Minibinder mutations against a RelE/ParE family toxin

A phenylalanine on a helix marks this site on the target, a type II toxin-antitoxin system RelE/ParE family toxin. Around it lie other hydrophobic residues, several glutamates and a strand. The starting design is a minibinder of 68 residues. All structures and binding effects here are computed rather than measured, and may be mistaken.

Target sequence: MEFYSVLLKPSVEKDFRGLPKAILSRVFSAIENLGEEPFPSKAAKLEGMDRTFRIRIGDYRIIYEVEKTKKVITILYVRHRREVYRRF

Starting binder: MDELLKELKKNPGYIASQIALYLAARKQGVDDVKVKFYFSGGTVVEISSKDKLDSAEEIINTIKEKLQ

This is the structural model for those sequences.
Amino acid sequence: MEFYSVLLKPSVEKDFRGLPKAILSRVFSAIENLGEEPFPSKAAKLEGMDRTFRIRIGDYRIIYEVEKTKKVITILYVRHRREVYRRF
Amino acid sequence: MDELLKELKKNPGYIASQIALYLAARKQGVDDVKVKFYFSGGTVVEISSKDKLDSAEEIINTIKEKLQ
């Protein structure tokens, strides 16, 4: 079993502050699990994006990139579903 | 003897990221955080909000205690 480093872009801490508390708890749980399971069954690859995936948490989306060679996941942002379309 | 520290150094990126994730959750006030640390020998250490850890040093010390 391969374990990935899960990195948070600095801007993601700002995203966390904007989330409802119950959503935030679920978001942290999902992010923690990515280190063990980088491609969970609930993750969907974003169309038109090479290494970018999303996980759905209520009305929110965790958007992340996976670099398999380095075993690194980078959390790009956590935003409401309506805000994701313009930013990938 | 720093054998536990040597184990943590085998995958420093992963270990550092799990520490950072736990601390970020604590800072945001998440009451039910749980973070697992997987070591190359198959050992798994879990820390949670019940441990009330607020620094990397505290986390490392707690991991050392749980690995004993």

The phenylalanine is target F28. The binder surrounds it with L21, A24, A25 and Q28 from its second helix and V30 from the following loop. The early part of that helix meets the target strand at S5 and V6, while the binder's first strand runs past target E32 and E36. Each mutant is made from, and compared with, the reference, meaning the best design so far. Residues belong to the binder unless marked as the target's.

The L21F/Q28D/V35Y mutant is predicted to bind the target far less avidly than the reference. In the reference, L21 rests against target F28, I31 and E32, Q28 against target F16, L24 and F28, and V35, in the first strand, against target E32. The mutant cannot be placed reliably, so its contacts are unknown. Two bulkier side chains and a charge beside a hydrophobic patch are all plausible causes.

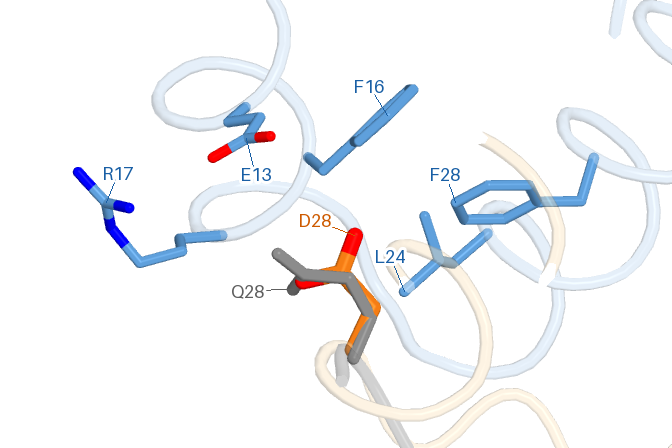
Q28D near target F16, L24 and F28, with the mutant laid onto the reference pose, the old side chain gray, the new one orange and target residues blue. These views use one predicted model apiece and draw its polar contacts as dashes; the description keeps to bonds found in a majority of the models.

As far as predicted binding goes, V30W is highly detrimental. The loop valine fits against target L24, S25 and F28, whereas tryptophan leaves the binder without a dependable position. The indole ring is probably too large for this space.

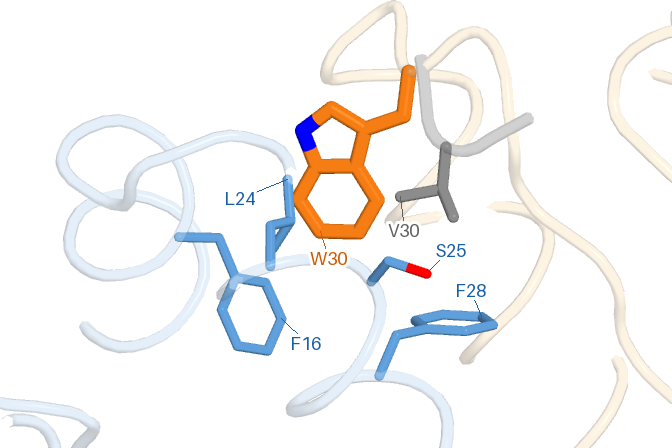
V30W beside target F16, L24, S25 and F28.

What S17N/L21G does to modelled binding is weaken it greatly. S17, in the second helix, touches target S5 and V6 and hydrogen bonds to the latter's backbone, while L21 covers target F28 and I31. No trustworthy complex emerges for the mutant. Glycine removes a hydrophobic side chain and tends to loosen helices, and asparagine may not fit where serine does, but the two effects cannot be separated.

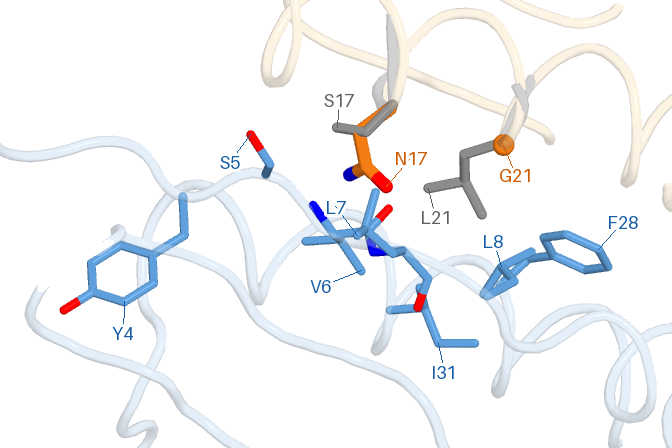
S17N and L21G, laid onto the reference pose, near target S5, V6, F28 and I31.

Versus the reference, A25Y/Q28N is expected to bind far worse. Both original residues touch target F28, and Q28 also reaches target F16 and L24. The mutant's placement is too uncertain to give new contacts. Tyrosine may crowd the target's ring, and the shorter asparagine may cover less of the patch.

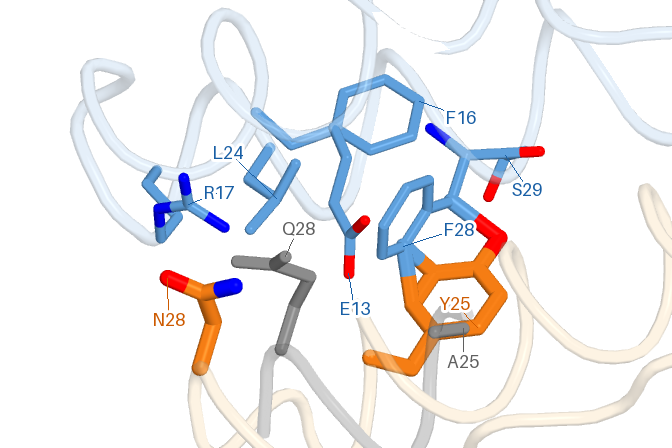
A25Y and Q28N beside target F16, L24, F28 and S29.

With the reference as the baseline, A24L/Y38R raises predicted affinity for the target. Where A24 touches only target F28, leucine extends to target E13 and F16 as well. In the first strand, R38 keeps the tyrosine's packing against target F3 and E36 and replaces its hydrogen bond to that glutamate with a salt bridge. Fuller hydrophobic packing, charge pairing or both could account for the gain. This mutant becomes the reference.

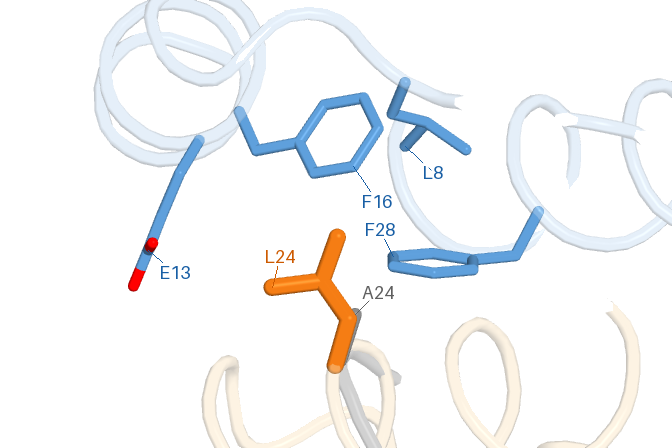
A24L among target L8, E13, F16 and F28.

The D32I mutant is set against the reference, and its computed binding is about the same. The loop aspartate hydrogen bonds to target S25, which isoleucine only grazes. That bond appears to be worth little, perhaps because water can replace it. D32 stays.

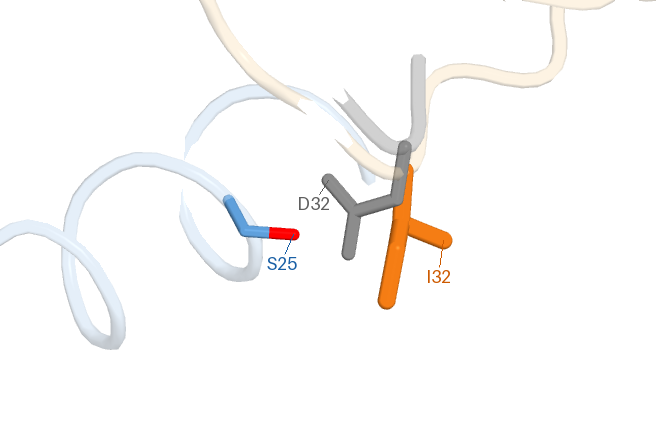
D32I next to target S25.

The K27E mutant is expected to bind the target less avidly than the reference. K27, in the second helix, lies against target E13 and forms a salt bridge with it. Glutamate pairs with target R17 instead. Contacts also shift along the target strand, where G13 and Y14 lose their backbone hydrogen bonds to target S5 and N11 gains a hydrogen bond to it. The new contacts apparently fail to make up for the old, and K27 is kept.

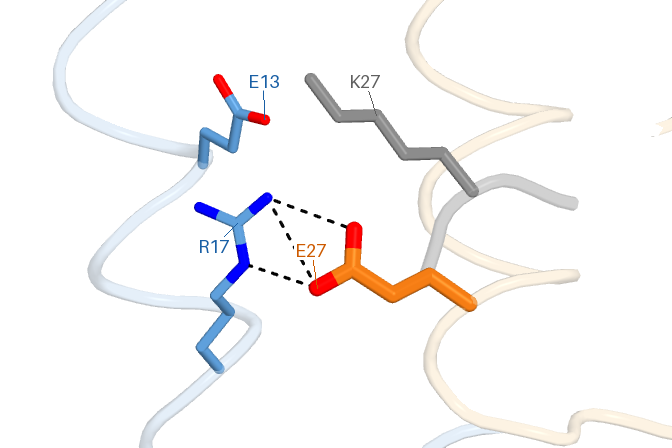
K27E with target E13 and R17.

For modelled binding, N11F/S17P/K27E is strongly detrimental. Loop residue N11 only brushes target E2, and phenylalanine finds no lasting partner. P17 touches target L7 but gives up the serine's contacts with target S5 and V6, and E27 now sits near the like charge of target E13. Both backbone hydrogen bonds to target S5 disappear again. K27E is unfavorable even alone, and a proline that distorts the helix may add to the cost.

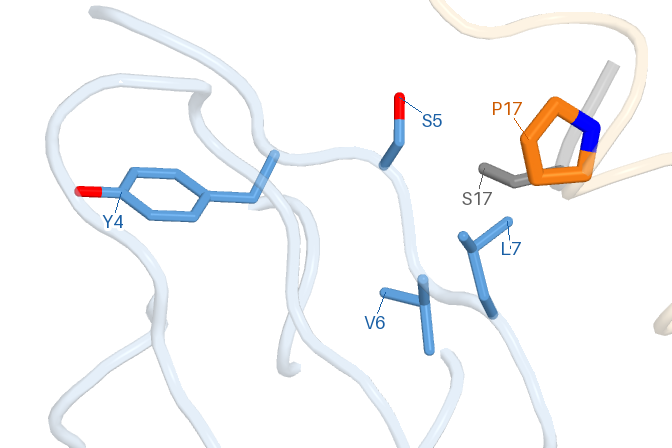
S17P beside target Y4, S5, V6 and L7.

What V33L/K36R/R38K does to predicted binding is strengthen it. In the loop, V33 has no consistent contact, but leucine reaches target F28. In the first strand, R36 keeps the lysine's backbone hydrogen bond to target E32 and adds salt bridges to target E32 and E36 and a hydrogen bond to target N33. K38 makes the same contacts as R38, while V30 slips off target S25. The new contacts point to positions 33 and 36 as the likely sources, though neither is isolated. All three mutations enter the reference.

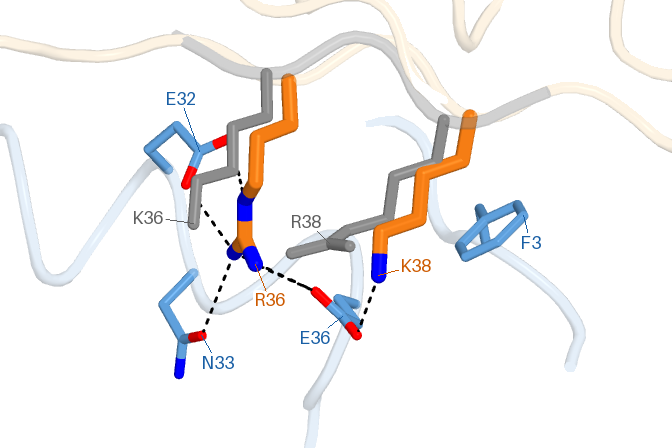
K36R and R38K with target F3, E32, N33 and E36.

Versus the reference, L33I is predicted to bind about equally well. Both isomers lie against target F28, which suggests that the exact branching matters little here. The reference keeps leucine.

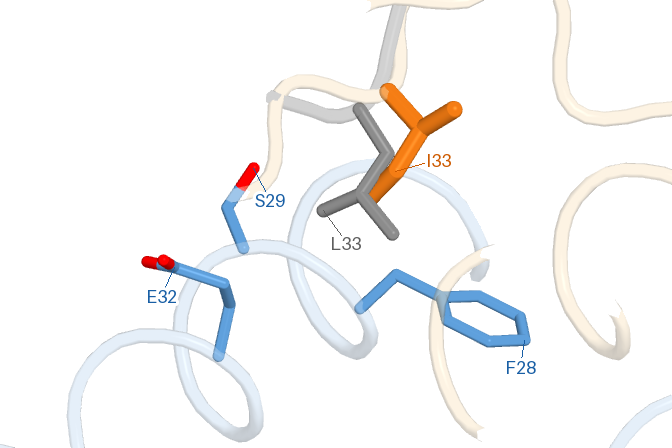
L33I near target F28, S29 and E32.

Taking the reference as the baseline, K38Q leaves computed affinity roughly unchanged. Glutamine still rests on target F3 and E36, with a hydrogen bond to the glutamate in place of the salt bridge. A positive charge at position 38 therefore seems dispensable, at least with R36 nearby. K38 remains.

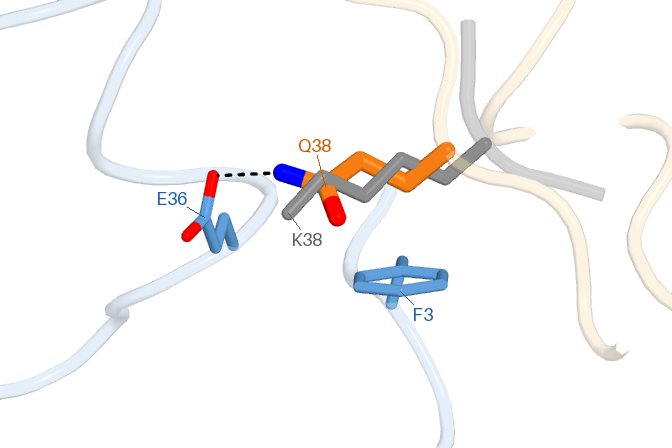
K38Q beside target F3 and E36.

The K34P/R36K/K38Y mutant is set against the reference, and its modelled binding is inferior. Strand position 34 hardly meets target E32 as either lysine or proline. K36 retains the backbone hydrogen bond but loses the arginine's salt bridges and its bond to target N33, and Y38 trades a salt bridge with target E36 for a hydrogen bond. The loop gains some packing on target S25 and S29. Lost charge pairing is a reasonable explanation, although proline could also disturb the strand. None of these mutations is kept.

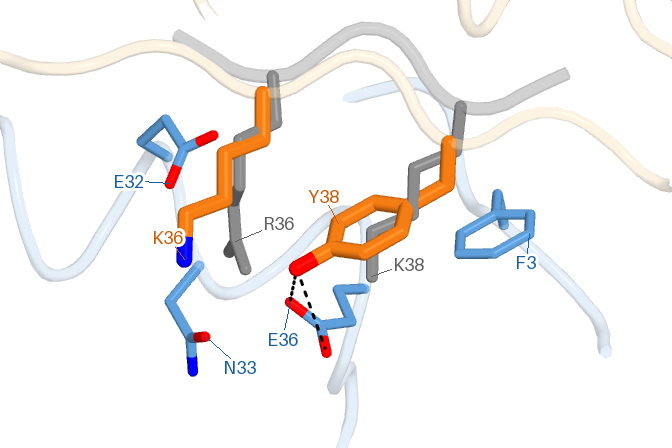
R36K and K38Y with target F3, E32, N33 and E36.

The G13Q mutant is predicted to bind the target more avidly than the reference. Early in the second helix, glycine now makes only glancing contact with target S5, while glutamine lies across target S5 and L7. Elsewhere, G29 gains a backbone hydrogen bond to target K21, S17 loses its hold on target V6, and Q18 loses a hydrogen bond to target E32. Better coverage of the target strand, perhaps with a steadier helix, seems to outweigh those losses. Q13 is carried forward.

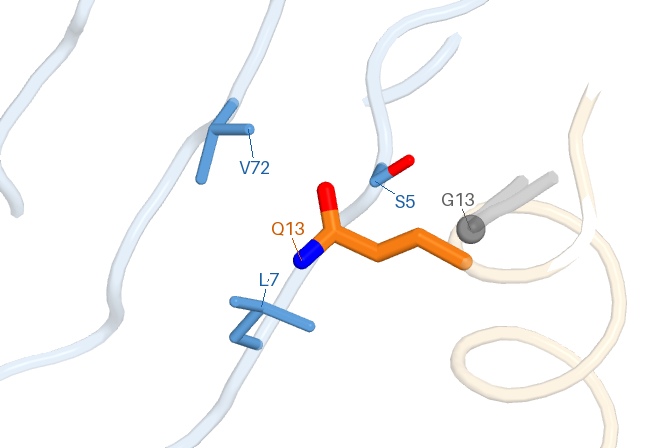
G13Q near target S5, L7 and V72.

As far as expected binding goes, L21K/L24F/V30L is severely detrimental. Lysine at 21 still touches target F28 and forms a salt bridge with target E32, but no longer meets target I31. F24 adds target R17 and L24 to the leucine's contacts, and L30 adds target K21 and S25 to the valine's. Contacts along the target strand rearrange, with Q13's packing on target S5 and Y14's backbone bond to it both lost. The added contacts evidently do not mean a better fit: the larger residues may displace the helix, and lysine may pay for entering hydrophobic surroundings. The reference stands.

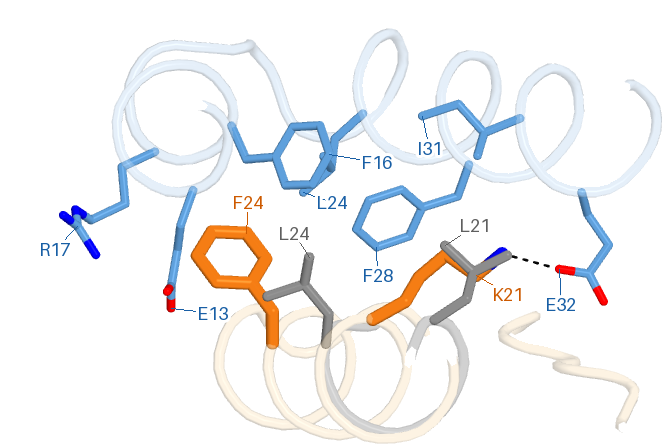
L21K and L24F among target F16, R17, F28, I31 and E32.

What Y14V/S17F/Q28D does to computed binding is weaken it sharply. V14 still touches target F3 but lacks the backbone bond to target S5. F17 meets target V6 and I31 instead of target S5, while L21 loses target I31 and Q13 comes off the target strand. D28 merely skims target F16 and F28, which glutamine covers. The phenylalanine may act as a wedge, and aspartate is probably a poor match for the hydrophobic patch. The mutant is set aside.

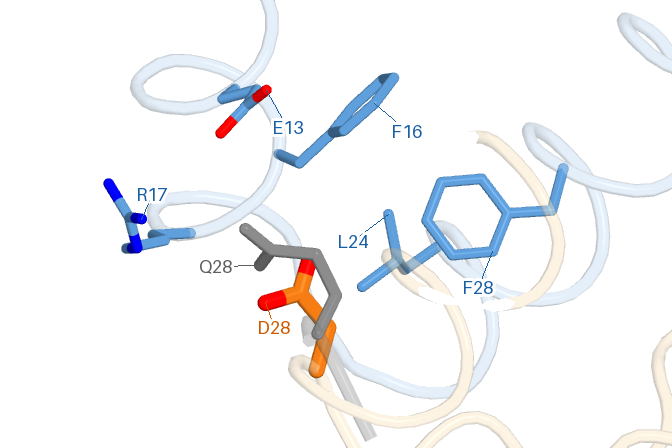
Q28D near target F16, L24 and F28.

Versus the reference, A25R is predicted to bind far worse. The alanine methyl sits directly against target F28, and with arginine there the complex cannot be modelled with confidence. Together with the earlier mutant containing A25Y, this suggests that position 25 has no room for a large side chain.

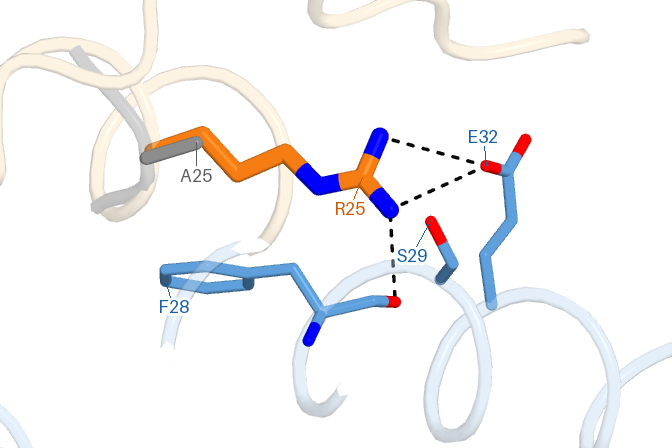
A25R beside target F28, S29 and E32.

The best design overall carries G13Q, A24L, V33L, K36R and Y38K relative to the start. It is predicted to bind far better than the starting design, and its interface is modelled with confidence.

Final binder: MDELLKELKKNPQYIASQIALYLLARKQGVDDLKVRFKFSGGTVVEISSKDKLDSAEEIINTIKEKLQ

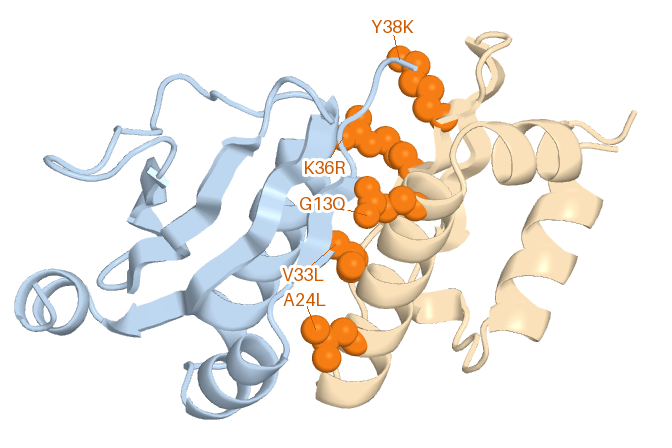
The final complex, with the target pale blue, the binder pale orange and the side chains that differ from the start as orange spheres.

The predictions favor a binder that fits closely around target F28 and the neighboring target residues F16, L24 and I31. That means leucine at 21 and 24, a small alanine at 25, an uncharged glutamine at 28, a compact valine at 30, and leucine or isoleucine at 33. The preferences at 21, 24 and 28 are less certain because they rest on combined mutations, as does the advantage over valine at 33. Along the target strand, the favored arrangement has glutamine at 13 covering target S5 and L7, the Y14 backbone bonded to target S5, and a small serine at 17.

At the edges, the predictions favor positive charges facing the glutamates, with K27 opposite target E13 and R36 opposite target E32 and E36. Position 38 accepts lysine or glutamine, and position 32 aspartate or isoleucine. The clearest things to avoid are a large side chain at 25, tryptophan at 30 and a negative charge at 27. Replacing S17 or L21, shortening Q28 and putting proline into the helix or strand are also suspect, since every mutant with such a change has weaker predicted binding.